# Designing an antibody Fv against the flagellar secretion chaperone FliS

Target, FliS from Gammaproteobacteria: MNLALKKQFIKQYSDNYVETAVSEATPHKLVEMLYDAATRNIKLAKVFIQQGNNEKKSEHINKALAIINALRAGVDMDKGGEVAGNLFDLYDYCYRRLFEASLKNDTEVLDEILSHITSVSEAWKDMPENYRRASKAQIDQMSA

Starting Fv, numbered sequentially along each chain: VH: QVQLVQSGAEVKKPGSSVKVSCKASGYTSFFLLIHWVRQAPGQGLEWIGYIAVNSGHTEYNQKFKDKATITADESTNTAYMELSSLRSEDTAVYYCARPPGYLMYWGQGTLVTVSS VL: DIQMTQSPSTLSASVGDRVTITCSASSSVNYLHWYQQKPGKAPKLLIYTTSKLQSGVPARFSGSGSGTEFTLTISSLQPDDFATYYCHQGLQLISTFGQGTKVEVK

Here is the predicted structure of the unmutated complex.
Amino acid sequence: MNLALKKQFIKQYSDNYVETAVSEATPHKLVEMLYDAATRNIKLAKVFIQQGNNEKKSEHINKALAIINALRAGVDMDKGGEVAGNLFDLYDYCYRRLFEASLKNDTEVLDEILSHITSVSEAWKDMPENYRRASKAQIDQMSA
Amino acid sequence: QVQLVQSGAEVKKPGSSVKVSCKASGYTSFFLLIHWVRQAPGQGLEWIGYIAVNSGHTEYNQKFKDKATITADESTNTAYMELSSLRSEDTAVYYCARPPGYLMYWGQGTLVTVSS
Amino acid sequence: DIQMTQSPSTLSASVGDRVTITCSASSSVNYLHWYQQKPGKAPKLLIYTTSKLQSGVPARFSGSGSGTEFTLTISSLQPDDFATYYCHQGLQLISTFGQGTKVEVK
Repeated sequence: MNLALKKQFIKQYSDNYVETAVSEATPHKLVEMLYDAATRNIKLAKVFIQQGNNEKKSEHINKALAIINALRAGVDMDKGGEVAGNLFDLYDYCYRRLFEASLKNDTEVLDEILSHITSVSEAWKDMPENYRRASKAQIDQMSA
Repeated sequence: QVQLVQSGAEVKKPGSSVKVSCKASGYTSFFLLIHWVRQAPGQGLEWIGYIAVNSGHTEYNQKFKDKATITADESTNTAYMELSSLRSEDTAVYYCARPPGYLMYWGQGTLVTVSS
Repeated sequence: DIQMTQSPSTLSASVGDRVTITCSASSSVNYLHWYQQKPGKAPKLLIYTTSKLQSGVPARFSGSGSGTEFTLTISSLQPDDFATYYCHQGLQLISTFGQGTKVEVK
């Protein structure tokens, strides 16, 4: 993802994801941890494919799929507009491709998924701190 | 401002091929999907397939699997659809469209006319 | 593949009428979307995720439904609303459209 796209993503994501972050269950740190966990599980699945260990590969793929589903469920389609829709589509794409890569033991597709998640994770981590844990009241004032 | 601009109308003979382009502009995204949809005269909308522009990955409606080939150029945010072995039944307006999740943005359409 | 069937195919109505269009899916879908298309123009998104109005869409449009049965309602038809309407499902990015409902002047 180029720098201009990353900046646009950060701005739109912070504006749209704020409602989710105000909910007590989905702070910015939790989403950051989900990206890190998805990345770790996909990397481990890649290792177990190379070792021929289908049981361990499937374990880590299933964890990654669950994490991607949780990320998708956290997207606020009502208030997120175009950026929320783009994240939803990315998570749908990653889910479909991850499942496919597991069936075919295709590590190149795993690398593609890793690149997408890494790009989103970096943009998320670069979010200005004032947008990370604002209360609903604070967000409403900032939007005024 | 997001815009999808398609190439101009084409008139083709049966048995030939055509390549339609769709350039996404005014918007930048870390992840871009382009869908293709056709509409034959007086008929409804039919989904042809999509491409993930960043990776080149495609999915097709089974009906069009042997008719359409979708490609992309990530550097220009442009998707292409090539229709092969054209027949009169392929006469239609071909739209590109872009999610999120639903098809929020549509190109202006490209009329492809196949006649002898 | 999920089949989408709209009813009616054509509807004659007058300005001020309440218009209801139905869309039936061959198997359960989570969300349904609605588009408006006027002659010679590309489709335009009206309703996304079953019931949410796209920005700039008048409040007289509404959507409802779940499972296999969905409706688009125009509470009081306006001159600008004579058009063809399509339902759409995009489960896991695989799209299916209904065949369309033409709303025309009585």

All structures and binding effects described here are computed, and none has been measured.

## The heavy-chain loops

What does VH Y27S/E59R do to the starting design?

Predicted affinity falls sharply. Originally, VH Tyr27 hydrogen-bonds to FliS Asn86, and VH Glu59 forms a salt bridge with FliS Arg96 while lying near FliS Glu100. Arginine could suit that glutamate but repel the target arginine, and serine gives up an aromatic ring. Either may matter, but the candidate cannot be placed reliably.

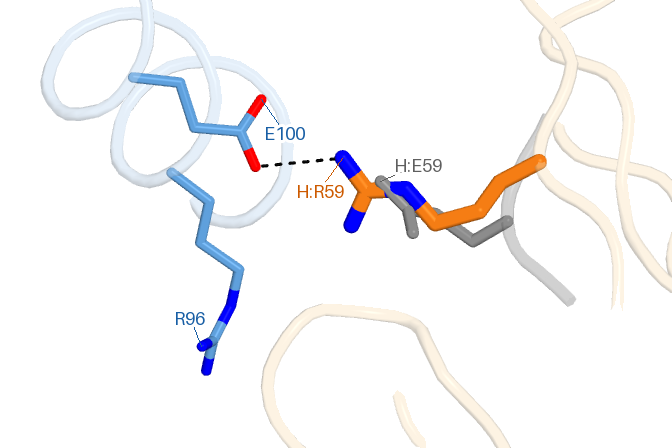
VH E59R beside FliS Arg96 and Glu100, with the old side chain gray, the new one orange and target residues blue. Throughout, dashed lines are the polar contacts of just the one model drawn; the text goes by what most predictions agree on, which may be fewer bonds.

How does VH Y27W/P100L fare?

It is predicted to stabilize the complex and becomes the template for later candidates. In CDR-H1, VH Trp27 trades the bond to FliS Asn86 for a backbone hydrogen bond to Glu82 and packing against Glu82 and Val83. In CDR-H3, VH Leu100 covers FliS Glu82, Gly85 and Asn86, where proline met only Gly85. VH Phe30 and Phe31 gain contacts with FliS Asn86, although VH Glu59 and VL Lys52 lose packing. Broader coverage of this helical patch probably helps, but neither substitution is tested alone.

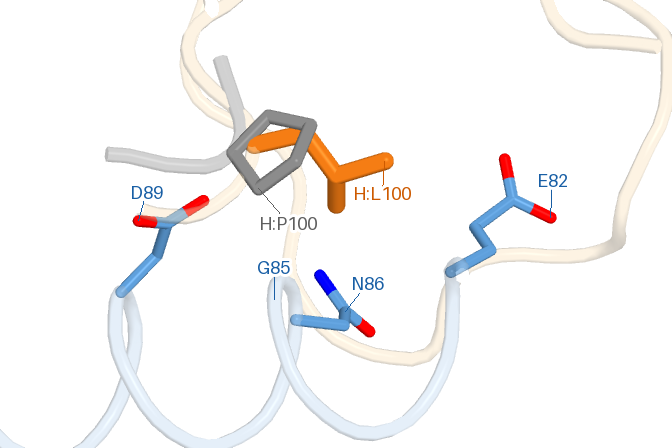
VH P100L with FliS Glu82, Gly85, Asn86 and Asp89.

What follows from VH T28S/L33V?

This candidate scores far below the template and has no dependable binding position. Both substitutions trim a carbon from CDR-H1. Since VH Thr28 has no lasting target contact and VH Leu33 only grazes FliS Tyr93, the contacts do not explain the loss.

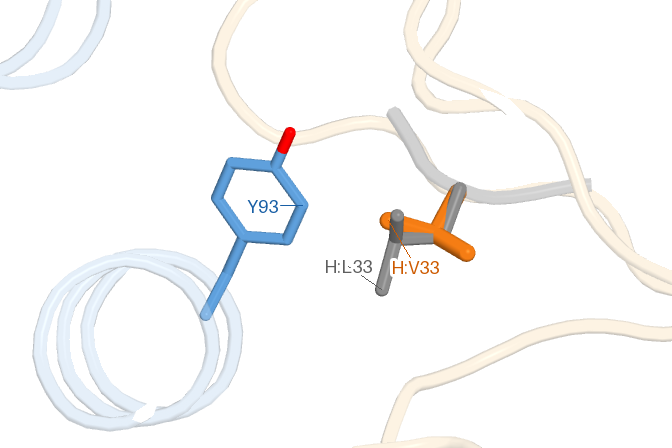
VH L33V near FliS Tyr93, overlaid on the template's pose.

## CDR-H2 and FliS Arg97

What happens with VH H57K/VL L91I?

The pair is predicted to destabilize the complex greatly, and no trustworthy arrangement emerges. In the template, VH His57 rests against FliS Tyr93 and Arg97 and hydrogen-bonds to the latter, while VL Leu91 meets FliS Phe88. Lysine may be repelled by the arginine, and isoleucine's different branching may fit poorly.

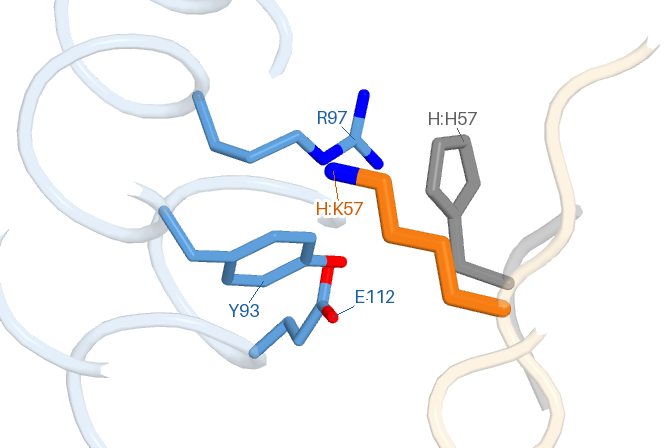
VH H57K near FliS Tyr93, Arg97 and Glu112, overlaid on the template's pose.

And with VH H57T/E59D?

Predicted affinity drops steeply, and the Fv docks differently. VH Thr57 hydrogen-bonds to FliS Asp36 in place of the histidine's contacts. VH Asp59 finds no steady partner, where glutamate lay near FliS Glu100. Losing the histidine may remove an anchor for the original orientation.

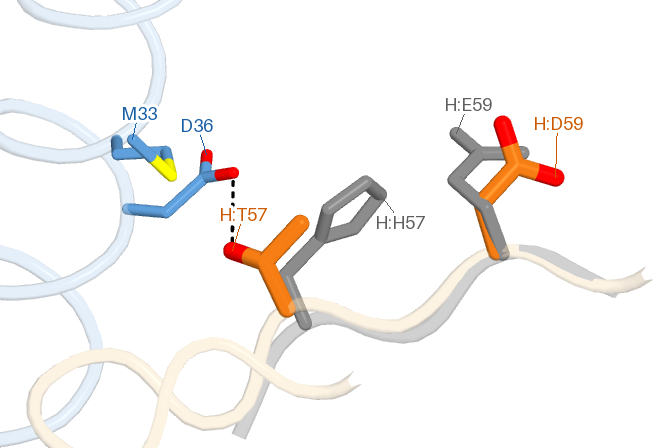
VH H57T/E59D with FliS Met33 and Asp36, the template overlaid on the new pose.

## Around FliS Glu82 and Asn86

Where does VH S29K/L100S land?

It scores above the template and replaces it. VH Lys29 only brushes FliS Asn86, as serine did. VH Ser100 gives up leucine's packing and just reaches FliS Asp89, while VH Gly101 loses a backbone bond to FliS Gly85. These contacts do not account for the gain, though a positive charge might suit this acidic neighborhood.

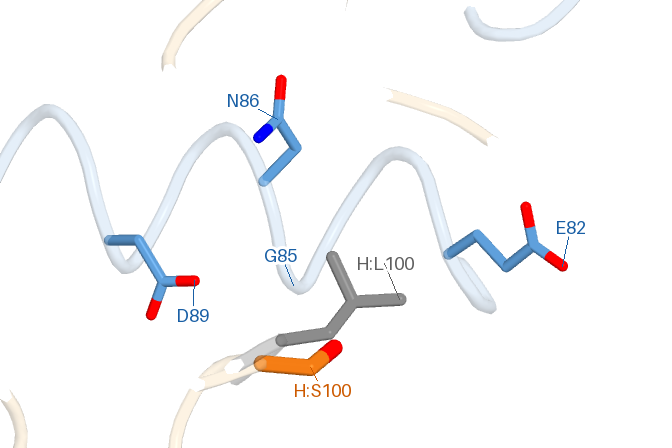
VH L100S with FliS Glu82, Gly85, Asn86 and Asp89.

What is the effect of VH F30W/H57D?

Predicted affinity falls a long way. VH Trp30 keeps phenylalanine's contacts with FliS Asn86 and Leu87 but loses Val120. VH Asp57 replaces histidine's hydrogen bond to FliS Arg97 with a salt bridge. The larger ring may fit the hydrophobic patch poorly, and the new charge pair does not rescue the candidate.

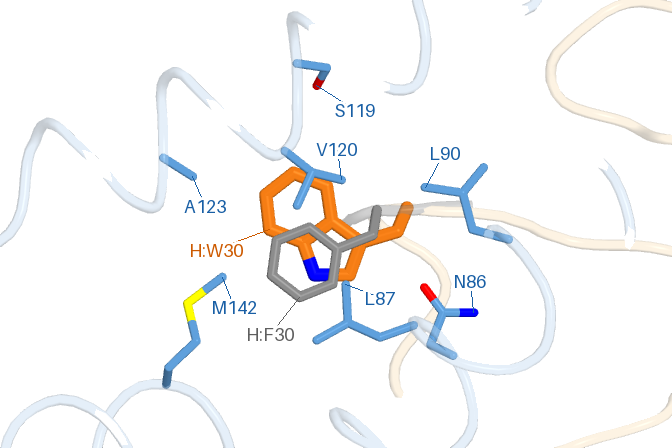
VH F30W among FliS Asn86, Leu87, Leu90 and Val120.

How does VH G26H/Y102D compare?

It scores below the template. VH Gly26 skims FliS Glu82 and VH Tyr102 leans on FliS Met77, whereas neither replacement holds a contact. Aspartate is a poor partner for methionine's nonpolar side chain, which may contribute.

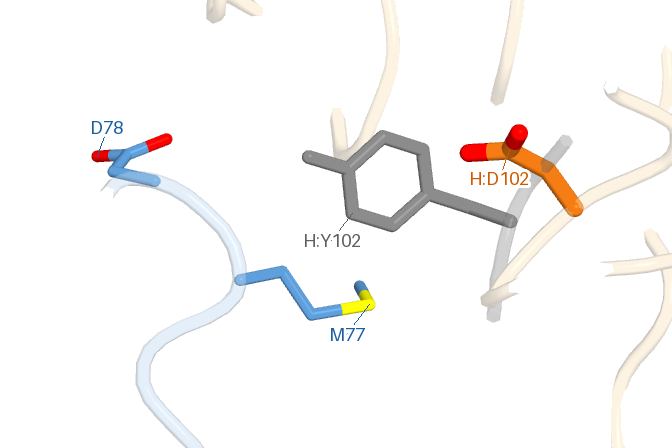
VH Y102D beside FliS Met77 and Asp78.

## VH Phe31 and the CDR3 loops

What comes of VH F31Q/S100L?

The complex is predicted to be far less stable. VH Phe31 packs against FliS Asp89, Leu90, Tyr93 and His116, with a backbone hydrogen bond to Asn86. Glutamine sustains none of this, and VH His57 loses its bond to FliS Arg97. VH Leu100 regains the packing it had in an earlier template, so the missing ring is the likelier main cause.

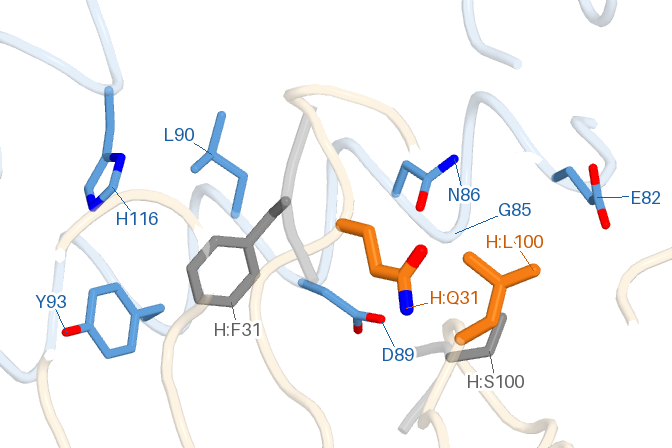
VH F31Q/S100L with FliS Glu82, Asn86, Leu90, Tyr93 and His116.

What about VH F31Y/E59D?

This candidate scores far below the template, with no reliable placement. Tyrosine's hydroxyl may be hard to accommodate where VH Phe31 meets FliS Leu90 and Tyr93. VH Asp59 shortens the side chain but keeps the negative charge that lay near FliS Glu100.

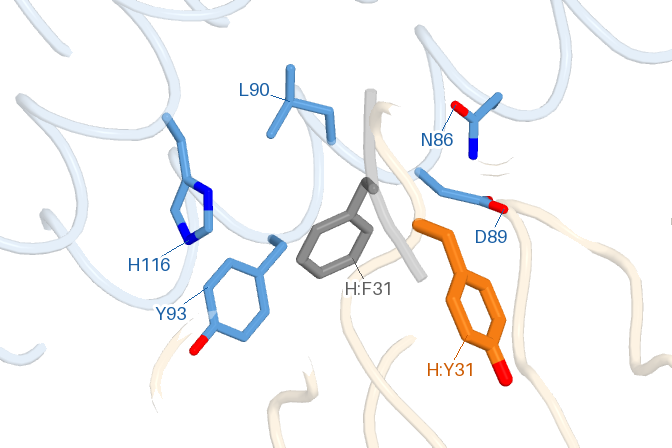
VH F31Y near FliS Leu90, Tyr93 and His116, overlaid on the template's pose.

How does the complex respond to VH G101N/VL L93W?

Predicted affinity falls heavily. VH Asn101 hydrogen-bonds to FliS Asp92, replacing glycine's backbone bond to Asp89. VL Trp93 adds FliS Asp92 to leucine's contacts with Tyr93 and Arg96. Elsewhere, VH Phe30 gains FliS Ala123 and VH Ala52 loses FliS Tyr93, suggesting that the added bulk disturbs the fit.

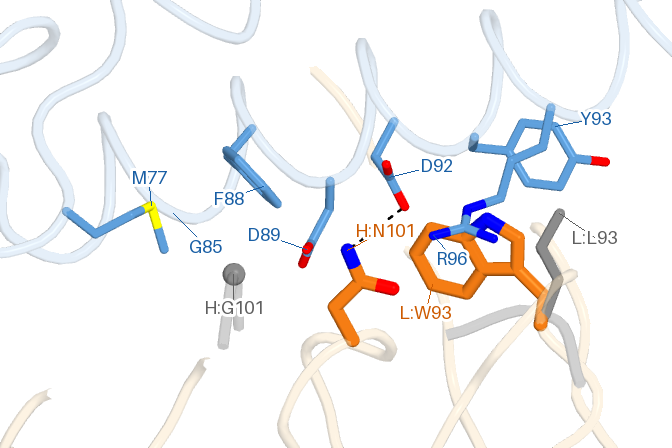
VH G101N/VL L93W with FliS Asp89, Asp92, Tyr93 and Arg96.

What does VH F31L/VL Y31R bring?

It is predicted to destabilize the complex strongly. Of phenylalanine's partners, VH Leu31 retains only FliS Leu90 and Tyr93. VL Arg31 grazes FliS Phe88, where tyrosine grazed Arg96. New contacts from VH Phe30, VH Gly101 and VL Ile94 do not compensate, so hydrophobicity alone may be insufficient at VH position 31.

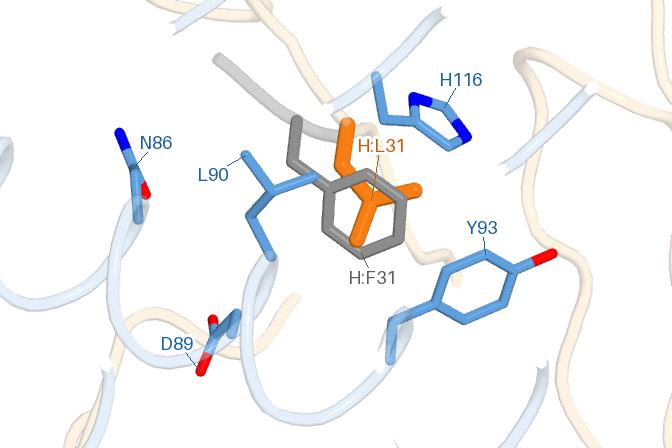
VH F31L with FliS Asp89, Leu90, Tyr93 and His116.

And VH F31Y/VL L93Y?

Predicted affinity again falls sharply, and the binding position is uncertain. Tyrosines replace both VH Phe31 and VL Leu93, which lies against FliS Tyr93 and Arg96. Both candidates carrying VH Tyr31 fare badly, casting suspicion on its hydroxyl, though each has a second substitution.

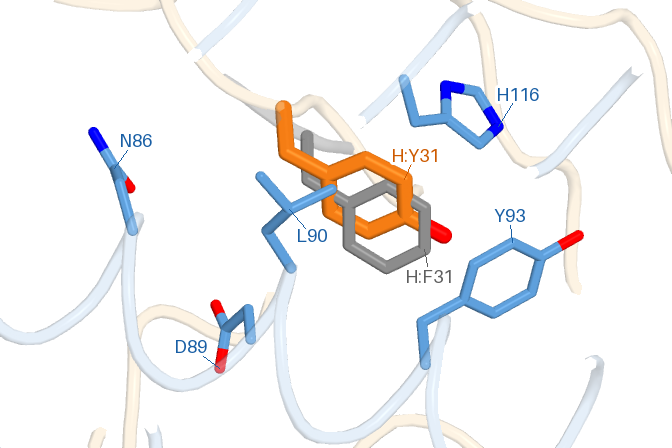
VH F31Y with FliS Asn86, Asp89, Leu90, Tyr93 and His116.

Where does VH Y50N/G101I stand?

It scores far below the template. VH Tyr50's light touch on FliS Tyr93 and VH Gly101's backbone bond to FliS Asp89 both disappear, with no steady replacements. Branched isoleucine may prevent a loop shape that glycine permits.

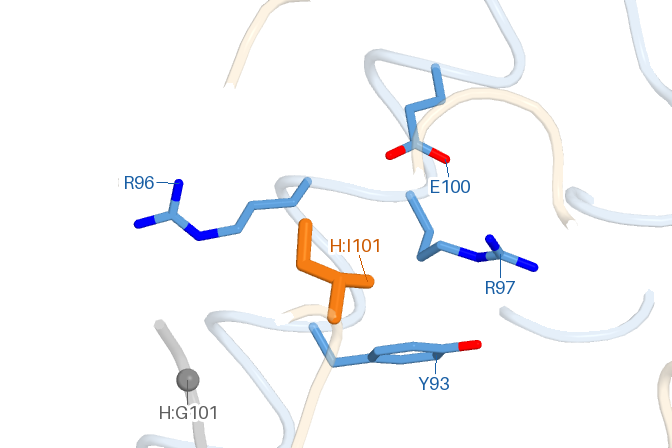
VH G101I with FliS Tyr93, Arg96, Arg97 and Glu100, the template overlaid on the new pose.

What results from VH F31W/VL L93N?

Predicted affinity falls, though less than for the other candidates altering VH Phe31. Tryptophan keeps all of phenylalanine's partners, which may limit the damage. VL Asn93 contacts FliS Arg96 and adds a hydrogen bond to it, but loses leucine's packing against FliS Tyr93. Added contacts from VH Phe30 to FliS Ala123 and VL Tyr48 to FliS Asp78 do not make up the difference.

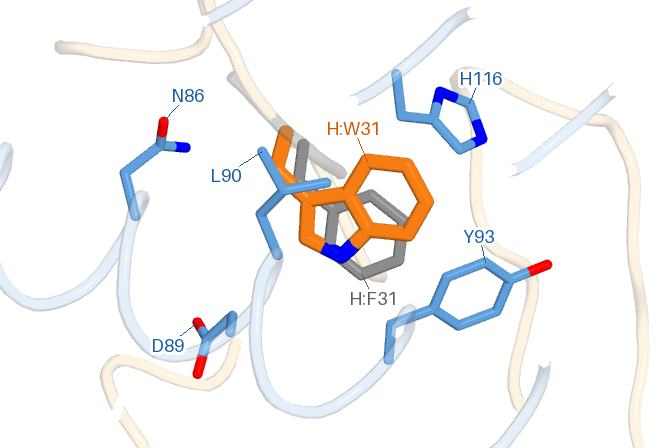
VH F31W with FliS Asp89, Leu90, Tyr93 and His116.

## CDR-H2 and FliS Glu112

How does VH K29E/S55N turn out?

It is predicted to destabilize the complex severely, and the Fv shifts. VH Glu29 presses against FliS Glu82 and Asn86, where lysine only brushed the latter, so like charges may repel. VH Asn55 keeps serine's hydrogen bond to FliS Glu112 and adds one to Tyr93, but no longer packs against the glutamate.

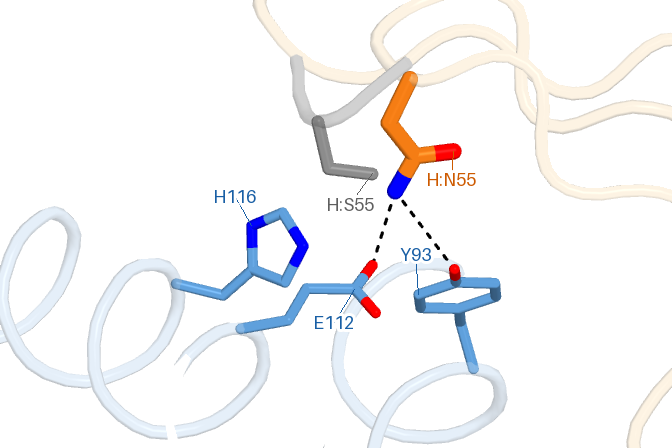
VH S55N beside FliS Tyr93, Glu112 and His116.

What does VH H57F/G101F do?

The candidate scores below the template. VH Phe57 lies against FliS Arg97 and Glu112 but lacks histidine's hydrogen bond. VH Phe101 preserves the backbone bond to FliS Asp89 and adds packing with Met77 and Phe88. Keeping that bond may explain why the loss is smaller than in candidates with asparagine or isoleucine there.

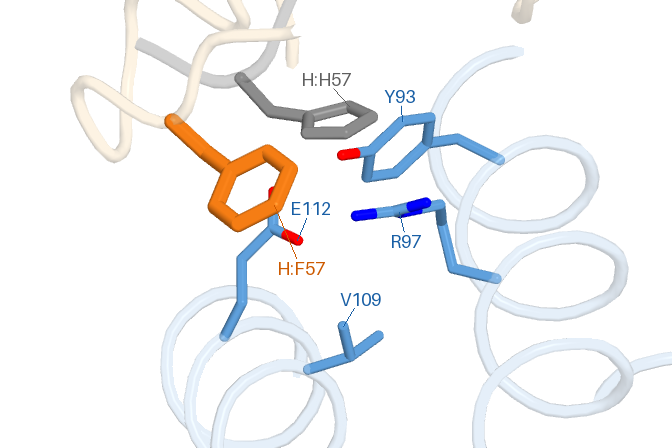
VH H57F with FliS Tyr93, Arg97, Val109 and Glu112.

## The whole interface

The best design carries VH Y27W/S29K/P100S. It scores far above the start and has a confidently modelled interface.

Its sequence: VH: QVQLVQSGAEVKKPGSSVKVSCKASGWTKFFLLIHWVRQAPGQGLEWIGYIAVNSGHTEYNQKFKDKATITADESTNTAYMELSSLRSEDTAVYYCARPSGYLMYWGQGTLVTVSS VL: DIQMTQSPSTLSASVGDRVTITCSASSSVNYLHWYQQKPGKAPKLLIYTTSKLQSGVPARFSGSGSGTEFTLTISSLQPDDFATYYCHQGLQLISTFGQGTKVEVK

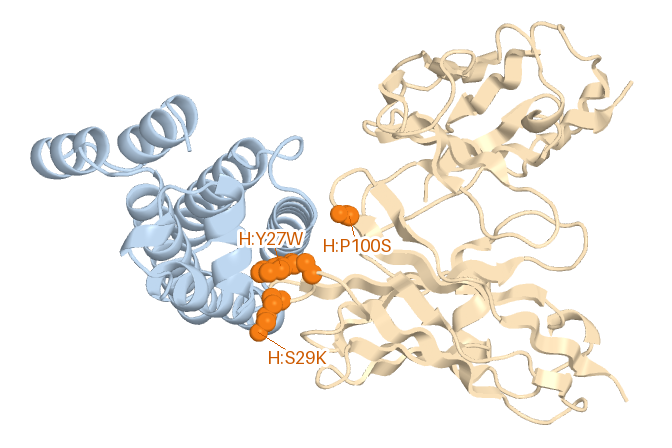
The final complex, with FliS pale blue, the Fv pale orange and side chains that differ from the start as orange spheres.

What does FliS want from a binder?

The predictions favor an aromatic CDR-H1 against the target's helices: VH Trp27 on FliS Glu82, Val83 and Asn86, VH Phe30 on FliS Leu87 and Val120, and VH Phe31 among FliS Asp89, Leu90, Tyr93 and His116. All three also make backbone hydrogen bonds.

Around them, the favored design pairs polar VH Ser55 and His57 with FliS Glu112 and Arg97, and keeps the backbone bond from VH Gly101 to FliS Asp89. Nonpolar packing comes from VH Tyr102 on FliS Met77 and from VL Leu91 and Leu93 on FliS Phe88 and Tyr93. VH Lys29 and Ser100 are favored together despite little direct contact.

The predictions argue against replacing VH Phe31, His57 or Gly101 or VL Leu93, and against bringing like charges toward FliS Glu82, Arg96 or Arg97. Because every candidate changes two residues, these preferences remain inferences. Extra contacts repeatedly accompany lower predicted affinity, so preserving the existing fit appears to matter more than adding to it.